# Mutating an antibody Fv against a bacterial CDGSH iron-sulfur domain-containing protein

Target, a bacterial CDGSH iron-sulfur domain-containing protein: MPTTRITVQNNGSLRVEGDFEIADAEGRVFGLAGRTRVTLCRCGQSKDKPFCDSAHKTCGFDSVVIARDLPPPAPKPAPPVASPPVAPPTA

Starting Fv, numbered sequentially along each chain: VH: EVQLQQSGPELVKPGASVKVSCKASGYTFTDGLMYWVKQSHGKSLEWIGYIRPKKDEASYNQKFKGKATLTVDKSSSTAFMHLNSLTSEDSAVYYCARYMTDDDGRSIYWGQGTSVTVSS VL: DIVLTQSPASLAVSLGQRATISCKASQSLDKGVYDDLNWYQQKPGQPPKLLIYAGSMRGSAIPARFSGSGSGTDFTLNIHPVQEEDAATYYCQQYHDEPATFGGGTKLEIK

The predicted pose of the binder on its target:
């Protein structure tokens, strides 16, 4: 079992369960008051983002997601290779 | 201004059918959901179900499957609830309802109610 | 189905005092930060009016004297100070699981 599970609910929020942190853009961590489960907005209409306030039920949010394999990540560029020293030509 | 105007009262005999309409105005009809609610005299409320007008897609309380059918006519911005095989237990006031959210919070707009009376 | 049990069935409260109405759910309504519970006010001959959503959020244009509290399975609507226009029946309603269900109601009278 993973330490944290995120479930995409049809027509609804992301349910986050387990051992996790939520941080703002500056890296400051939300106090969760001991919660091991929260729901996060997917519809964009919550009045208290990122947390779900069930606005998806009032706005008629329509999103059904079926799990699939994601494509492989793009290849990373190779790190620069240090050039070996080149002996100068013997004049 | 958001308004939900329901059709008038119905007095019908057992075994008959009735179709209640709910005409919406003041918002984009295909946004969101339209809910239907039953309230028997002097009693609490029961959700019948809702419909997504954009997709013409309904979801029902299991108690009302087979009793109620929810539809919409997008061109007239009207939702409909059809009740079949009526019995005295179906006598109630029926409401259509729509949630709205604004900067001040959430609200619900209700139709005025349609009284359905089933008598022999 | 989630059963909501309201108490008391009726109460009489003097003007300016506090009315406290309880709603207990047969299952937790918690979805993390908020709870999937509404409170409604209904006067005779009228449709219900949304007072509180998400357990504790006031609906649009709802006066501050209405407050919702509680979490999980135990919820409370408080009205303080009670005014004459608050005489009505109050319902809780869950929307955590389909079908949405309502409590049996609490009738508030002003004495």
């Amino acid at each position: 079992m993973p330490t944290t599970r995120i479930t995409v609910q049809n027509n609804g929020s992301l349910r986050v369960e387990g051992d996790f942190e939520i941080a703002d853009a500056e890296g400051r961590v939300f106090g969760l008051a001991g919660r091991t489960r929260v729901t996060l907005c997917r519809c964009g209409q919550s009045k208290d983002k990122p947390f779900c306030d069930s606005a998806h039920k009032t706005c008629g949010f329509d999103s059904v997601v079926i799990a699939r394999d994601l494509p492989p990540p793009a290849p990373k560029p190779a790190p620069p290779v240090a050039s070996p020293p080149v002996a100068p030509p013997t004049a | 201004e958001v308004q939900l105007q329901q059709s008038g009262p119905e007095l019908v005999k057992p075994g008959a059918s009735v179709k209640v309409s709910c005409k919406a105005s003041g918002y984009t009809f295909t946004d969101g959901l339209m809910y239907w609610v039953k309230q028997s005299h002097g009693k609490s409320l029961e959700w019948i179900g809702y419909i997504r007008p954009k997709k013409d897609e309904a979801s029902y309380n299991q108690k009302f499957k087979g009793k109620a059918t929810l539809t919409v006519d997008k061109s007239s911005s009207t939702a409909f609830m059809h009740l079949n095989s009526l019995t005295s237990e179906d006598s109630a006031v029926y409401y259509c309802a729509r949630y709205m959210t604004d900067d001040d919070g959430r609200s619900i707009y209700w139709g005025q109610g349609t009284s359905v009376t089933v008598s022999s | 189905d989630i059963v909501l049990t309201q108490s008391p069935a009726s109460l009489a409260v003097s003007l300016g005092q506090r009315a406290t109405i309880s709603c207990k759910a047969s299952q937790s309504l918690d979805k993390g930060v908020y709870d999937d519970l509404n409170w409604y006010q209904q006067k005779p001959g009228q449709p219900p009016k949304l007072l509180i959503y998400a357990g504790s959020m006031r609906g649009s244009a709802i006066p501050a004297r209405f407050s919702g509290s509680g979490s999980g399975t135990d919820f409370t609507l408080n009205i303080h100070p009670v005014q004459e226009e608050d005489a009505a029946t109050y319902y809780c309603q869950q929307y955590h699981d389909e079908p949405a269900t309502f409590g049996g109601g609490t009738k508030l009278e002003i004495k």

All structures and changes in binding described here were predicted by computation, and none was checked by measurement.

## Step 1: aspartate in place of light-chain Gly32 and tryptophan in place of light-chain Tyr53

These mutations, in CDR-L1 and the framework respectively, were predicted to weaken binding. Neither the starting design nor the variant could be placed reliably on the target, so the comparison was uncertain and no contacts explained it. The starting design remained the running best.

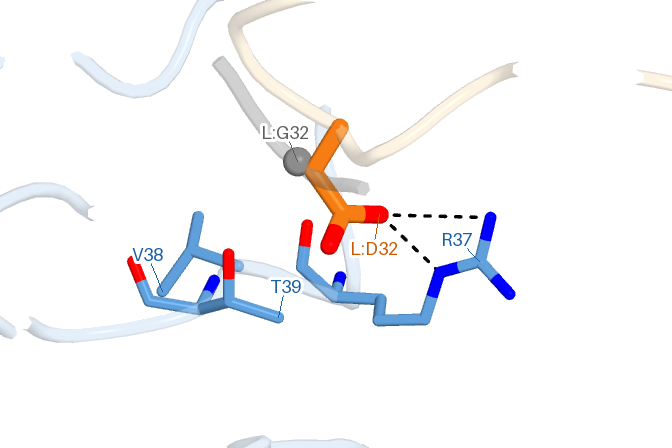
Aspartate in place of light-chain Gly32 near target Arg37, Val38 and Thr39, with the old side chain gray, the new one orange and the target blue. Dashes in these pictures mark polar contacts in a single prediction; a bond that most other predictions lack is treated as absent in the text.

## Step 2: heavy-chain tyrosine in place of Lys55, phenylalanine in place of Tyr99 and serine in place of Gly105; light-chain aspartate in place of Lys31

Weaker binding was again predicted, and the mutations were dropped. They spanned CDR-H2, CDR-H3 and CDR-L1 and removed two positive charges, but with the binding mode still uncertain, no cause could be assigned.

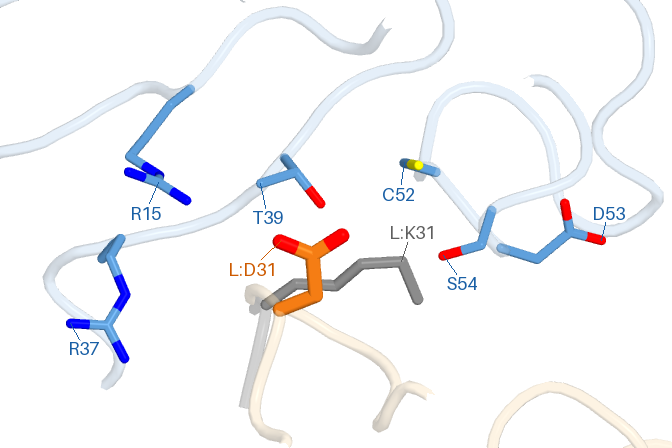
Aspartate in place of light-chain Lys31, with target Arg37, Thr39, Cys52 and Asp53.

## Step 3: isoleucine in place of heavy-chain Asp102 and methionine in place of light-chain Lys31

This pair was predicted to strengthen binding and became the running best. A defined complex appeared for the first time. In CDR-H3, the backbone of Ile102 hydrogen-bonded to target Lys47. In CDR-L1, Met31 packed against target Cys52 while its backbone bonded to target Thr39. Methionine keeps lysine's reach without its charge, which may suit a sulfur-containing neighbour, though neither mutation was tested alone.

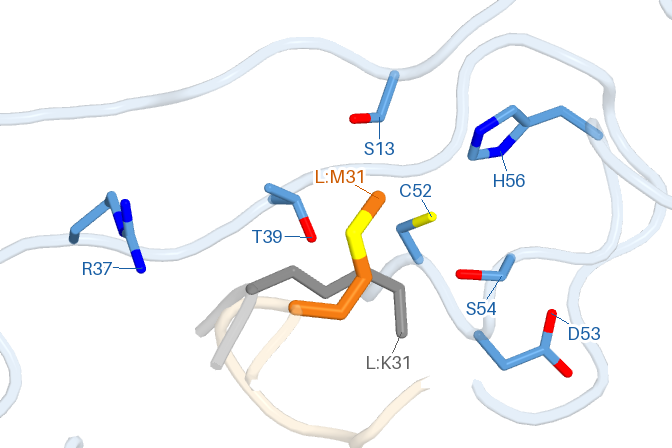
Methionine in place of light-chain Lys31, with target Thr39, Cys52, Asp53 and Ser54.

## Step 4: methionine in place of light-chain Val33 and tryptophan in place of light-chain Tyr95

Predicted binding strengthened further, and both mutations were kept. In CDR-L1, Val33 had touched target Val38 and Phe51, whereas Met33 touched only Phe51. In CDR-L3, Trp95 retained the tyrosine's packing and backbone hydrogen bond with target Lys57 but lost contact with Ser54. A broad ring can lie well along a lysine's hydrocarbon stem, yet these local changes did not clearly explain the gain.

Elsewhere, heavy-chain Arg52 gained a salt bridge to target Asp62, although heavy-chain Glu57 also approached that negative charge. Two CDR-H3 backbone bonds to target Lys47 disappeared, as did the salt bridge from light-chain Asp30 to target Arg37.

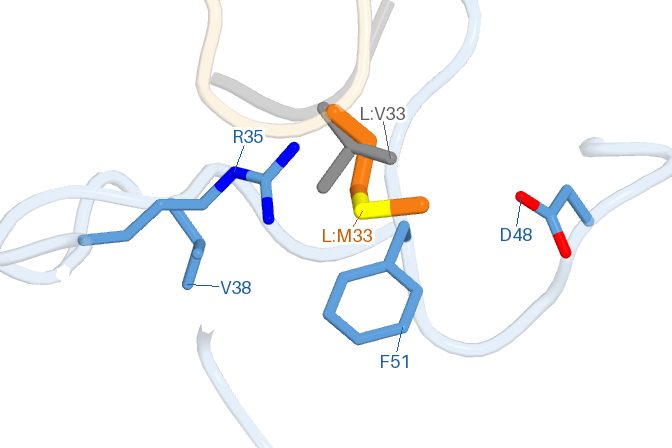
Methionine in place of light-chain Val33, with target Val38 and Phe51.

## Step 5: heavy-chain alanine in place of Arg52, lysine in place of Tyr99 and threonine in place of Arg106; light-chain proline in place of Asp36

The set was predicted to weaken binding greatly and was discarded. No dependable complex remained. In the running best, Arg52 of CDR-H2 paired with target Asp62, Arg106 of CDR-H3 with target Asp53, and Asp36 of CDR-L1 with target Lys57, while Tyr99 lay against target Lys57 and Thr58. Removing three salt bridges and an aromatic contact together was probably too much.

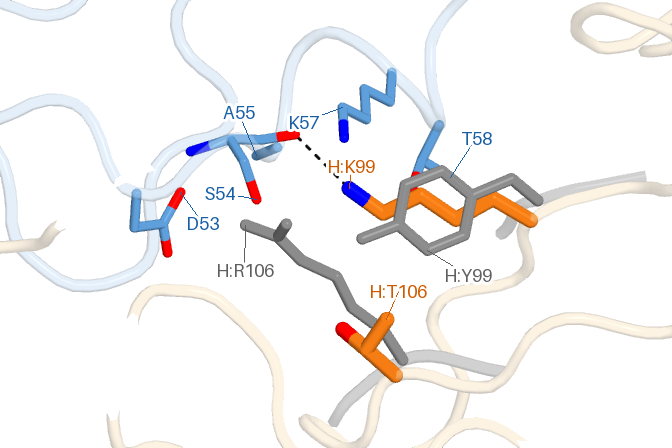
Threonine in place of heavy-chain Arg106 and lysine in place of heavy-chain Tyr99, with target Asp53, Lys57 and Thr58.

## Step 6: heavy-chain alanine in place of Tyr50, serine in place of Arg98 and glutamine in place of Met100; light-chain valine in place of Met33

A large weakening was predicted, so none was retained. Arg98, in CDR-H3, had hydrogen-bonded to the backbone of target Thr58, a reach that serine probably could not match. Tyr50 and Met100 had only grazed target Asn11 and Thr58, and their replacements made no lasting contact. Heavy-chain Arg52 also lost its hold on target Asp62. Since Val33 still rested on target Phe51, the heavy-chain mutations were the likelier cause.

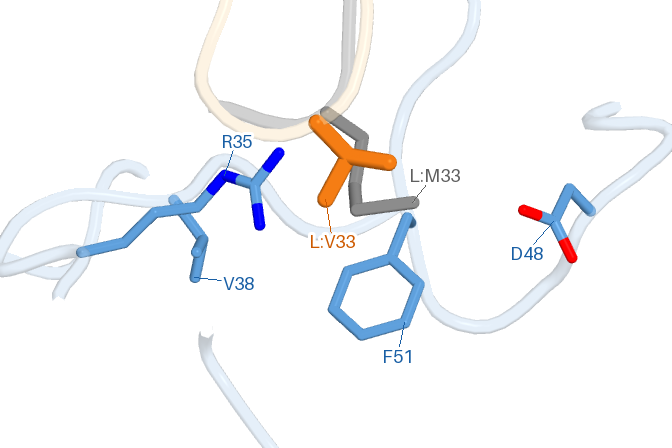
Valine in place of light-chain Met33, with target Val38 and Phe51.

## Step 7: heavy-chain phenylalanine in place of Tyr35; light-chain leucine in place of Tyr34, threonine in place of Asp36 and lysine in place of Trp95

Binding was predicted to weaken sharply, and the running best stood. The variant had no reliable placement. Tyr35, in CDR-H1, had hydrogen-bonded to the backbone of target Lys57, and Tyr34, in CDR-L1, to target Asp48. Neither replacement has a hydroxyl to do this. The other mutations removed a negative partner of target Lys57 and replaced its aromatic neighbour with a positive charge, plausibly adding repulsion.

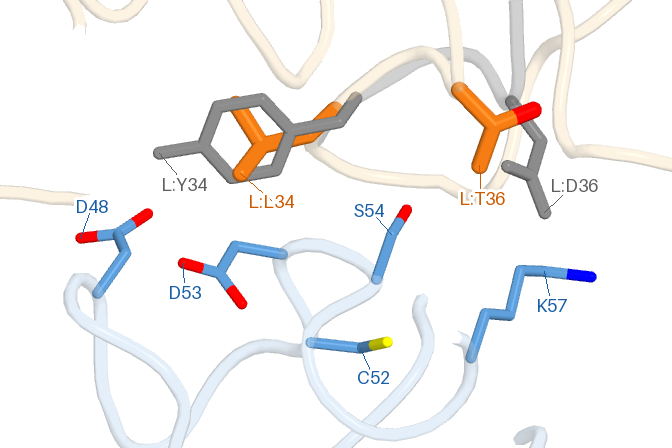
Leucine in place of light-chain Tyr34 and threonine in place of light-chain Asp36, with target Asp48, Ser54 and Lys57.

## Step 8: isoleucine in place of heavy-chain Leu33 and lysine in place of heavy-chain Arg106

Although chemically conservative, the pair was predicted to weaken binding greatly and was rejected. Leu33, in CDR-H1, had rested on target Gly60. Arg106 had bonded to both the side chain and backbone of target Asp53 and packed against Asp53, Ala55 and Thr58. With no well-defined complex left, the two effects could not be separated.

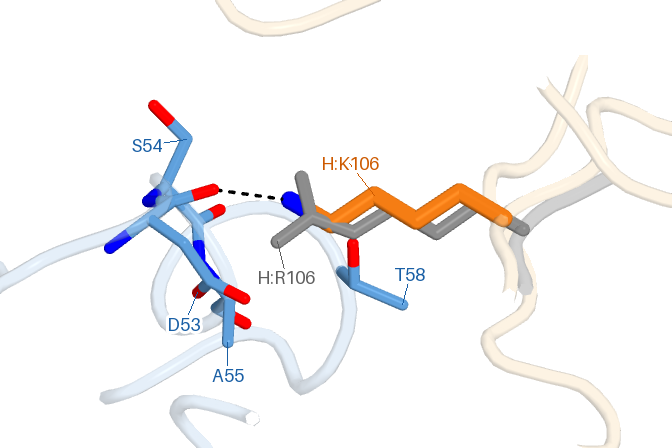
Lysine in place of heavy-chain Arg106, with target Asp53, Ala55 and Thr58.

## Step 9: lysine in place of heavy-chain Arg106

Alone, this mutation was predicted to weaken binding, and arginine stayed. Lysine kept the hydrogen bond to the backbone of target Asp53 but lost the salt bridge and the packing. Charge alone thus seemed insufficient, since arginine's flat guanidinium group can bond in several directions while lying against a surface. The larger loss in step 8 suggested that isoleucine at heavy-chain position 33 had added its own cost.

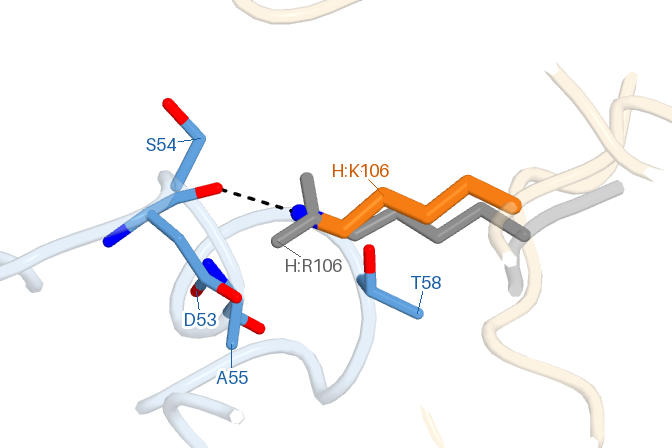
The single mutation, lysine in place of heavy-chain Arg106, with target Asp53, Ser54, Ala55 and Thr58.

## Step 10: tyrosine in place of light-chain Ala100

The tyrosine was predicted to strengthen binding and joined the running best. Alanine at this CDR-L3 position had made no persistent contact, whereas the ring reached target Lys57, probably giving it a second aromatic surface alongside light-chain Trp95. CDR-H3 also engaged target Lys47, through packing by Thr101 and backbone bonds from Ile102 and Asp103. The salt bridge between heavy-chain Arg52 and target Asp62 was lost.

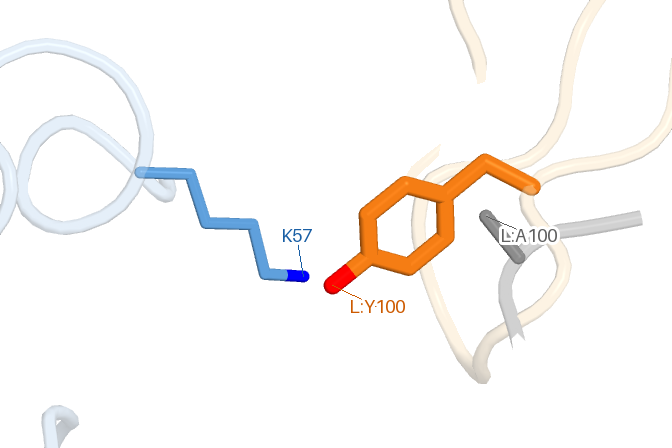
Tyrosine in place of light-chain Ala100, with target Lys57.

## Step 11: glycine in place of heavy-chain Asp56 and asparagine in place of light-chain Asp36

Predicted binding was essentially unchanged, and the pair was not adopted. Position 56, in CDR-H2, made no stable target contact either way. Asn36 gave up the salt bridge to target Lys57 but kept the hydrogen bond to target Ser54, suggesting that a neutral polar group sufficed there.

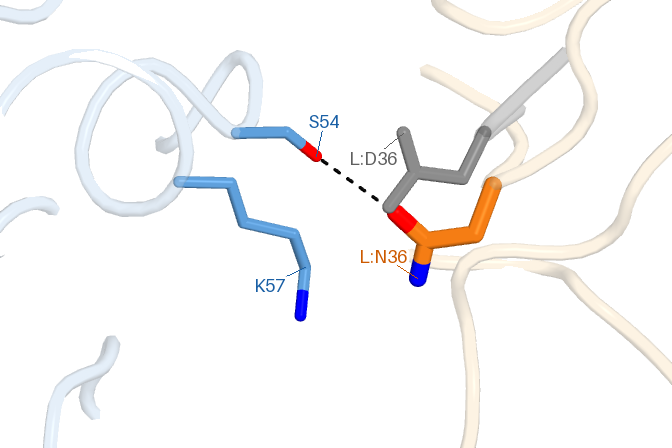
Asparagine in place of light-chain Asp36, with target Ser54 and Lys57.

## Step 12: heavy-chain glycine in place of Asp56 and phenylalanine in place of Met100; light-chain asparagine in place of Asp36 and leucine in place of Met57

Together these were predicted to strengthen binding, and all four were carried forward. Gly56 and Asn36 behaved as in step 11, which pointed to Phe100, Leu57 or their combination with that pair. Yet Phe100 only brushed target Thr58, as methionine had, and position 57 in CDR-L2 stayed out of steady contact.

The benefit may have been indirect, through loop positioning. Heavy-chain Asp103 formed a salt bridge with target Lys47 as the two backbone bonds to that lysine disappeared, and heavy-chain Thr101 gained packing against target Ala55.

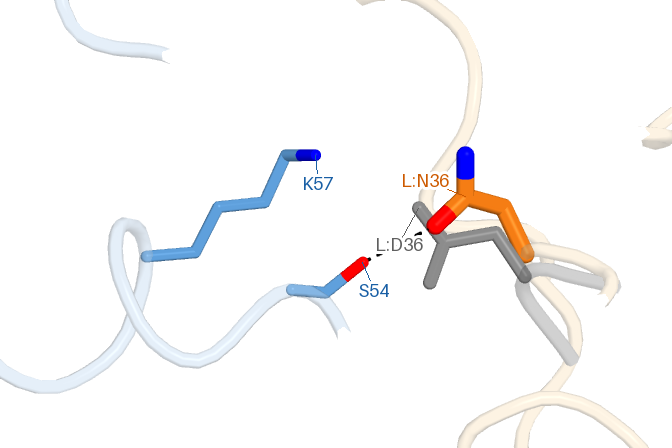
Asparagine in place of light-chain Asp36, one of four mutations, with target Ser54 and Lys57.

## Step 13: threonine in place of heavy-chain Arg106

Threonine was predicted to weaken binding and was not kept. Short and uncharged, it lost both the salt bridge and the backbone bond to target Asp53 and only skimmed Thr58. The contacts of heavy-chain Thr101 with target Ala55 and light-chain Asn36 with target Ser54 also vanished, so arginine may have steadied this whole patch.

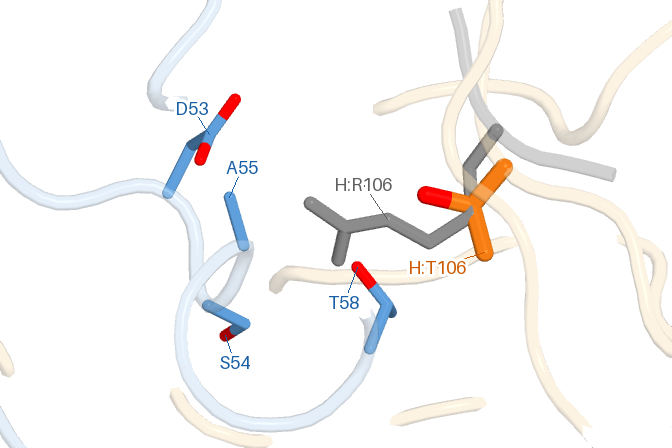
Threonine in place of heavy-chain Arg106, with target Asp53, Ser54, Ala55 and Thr58.

## Step 14: heavy-chain arginine in place of Leu33, tryptophan in place of Tyr35 and glutamate in place of Phe100; light-chain leucine in place of Gly32

The prediction was much weaker binding, and the set was dropped. No credible complex remained. Charges had replaced the hydrophobic residues beside target Gly60 and Thr58, and tryptophan removed the hydroxyl that bonded to the backbone of target Lys57. Gly32 had made a backbone hydrogen bond to target Arg35, which a side chain might disturb. Any of these could have contributed.

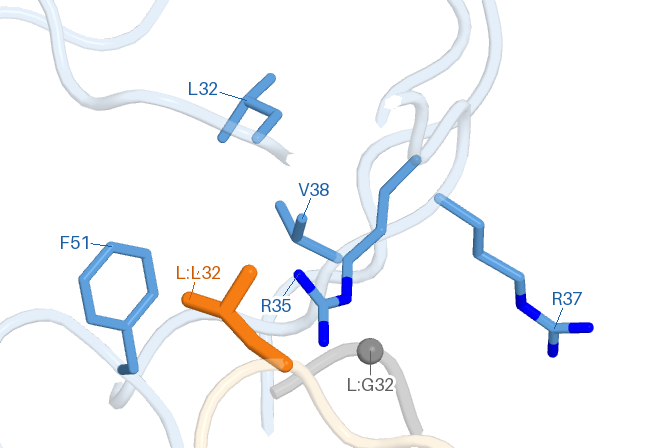
Leucine in place of light-chain Gly32, with target Arg35, Arg37, Val38 and Phe51.

## Step 15: tyrosine in place of heavy-chain Thr101 and threonine in place of light-chain Tyr100

These mutations were predicted to weaken binding severely, leaving the running best unchanged. Thr101 had hydrogen-bonded to target Thr58 and packed against Lys47 and Ala55. The bulkier tyrosine touched target Gln45 and Ala55 but lost that bond, while heavy-chain Arg98 and Asp103 lost their links to target Thr58 and Lys47. Light-chain Thr100 no longer reached target Lys57, undoing the contact gained in step 10. Both sites probably mattered.

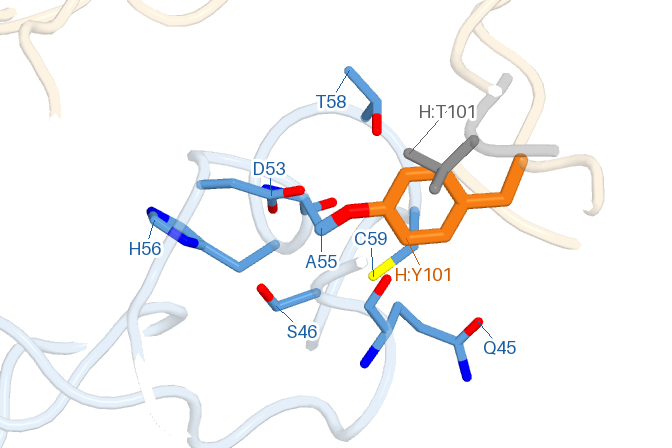
Tyrosine in place of heavy-chain Thr101, with target Gln45, Ala55 and Thr58.

## Step 16: phenylalanine in place of light-chain Gly32 and tryptophan in place of light-chain Tyr100

This pair was predicted to weaken binding greatly and was rejected. The Fv could no longer be placed reliably. Phenylalanine may have crowded the backbone bond from position 32 to target Arg35, or tryptophan may have been too large beside target Lys57. Every variant replacing Gly32 had fared worse, although each carried other mutations.

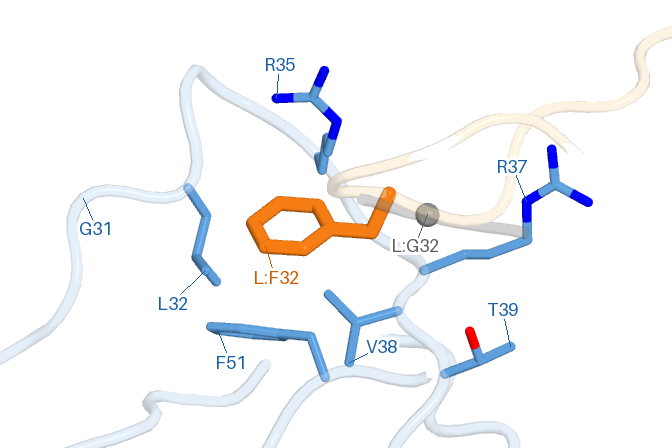
Phenylalanine in place of light-chain Gly32, with target Arg35, Val38 and Phe51.

## The resulting design and what the target favors

The best design overall came from step 12: VH: EVQLQQSGPELVKPGASVKVSCKASGYTFTDGLMYWVKQSHGKSLEWIGYIRPKKGEASYNQKFKGKATLTVDKSSSTAFMHLNSLTSEDSAVYYCARYFTIDDGRSIYWGQGTSVTVSS VL: DIVLTQSPASLAVSLGQRATISCKASQSLDMGMYDNLNWYQQKPGQPPKLLIYAGSLRGSAIPARFSGSGSGTDFTLNIHPVQEEDAATYYCQQWHDEPYTFGGGTKLEIK

It carried heavy-chain Gly56, Phe100 and Ile102 and light-chain Met31, Met33, Asn36, Leu57, Trp95 and Tyr100. It was predicted to bind far more strongly than the starting design, with moderate confidence in the modelled interface.

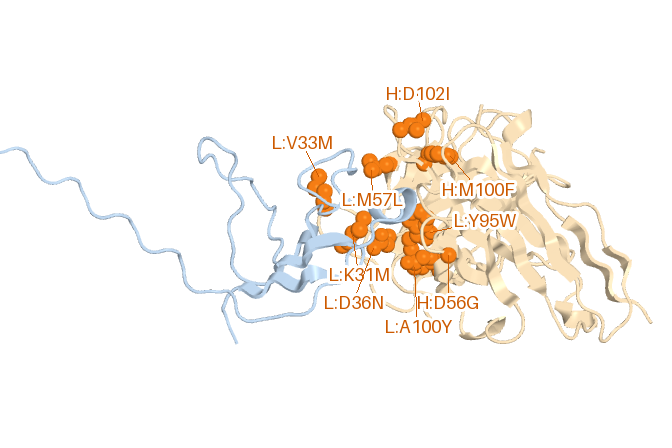
The whole final complex, with the target pale blue, the binder pale orange and side chains differing from the start as orange spheres.

The predictions favored an interface centred on target Asp53, Lys57 and Thr58. Single mutations gave the clearest guidance: arginine at heavy-chain position 106 to hold Asp53, and tyrosine at light-chain position 100 to pack against Lys57. That lysine was also held by light-chain Trp95 and heavy-chain Tyr35, while its salt bridge appeared dispensable. Target Thr58 was met by hydrogen bonds from heavy-chain Arg98 and Thr101 and by the ring of Tyr99.

Around this centre, the favored design placed light-chain methionines 31 and 33 against target Cys52 and Phe51, and the polar groups of light-chain Tyr34 and Asn36 at target Asp48 and Ser54. Heavy-chain Leu33 covered target Gly60, Asp103 paired with target Lys47, and Arg52 and Lys55 met target Asp62.

The predictions argued against lysine or threonine at heavy-chain position 106. Less directly, because the mutations came in groups, they disfavored replacing heavy-chain Leu33, removing the bonding tyrosine hydroxyls, and adding bulk at heavy-chain Thr101 or light-chain Gly32.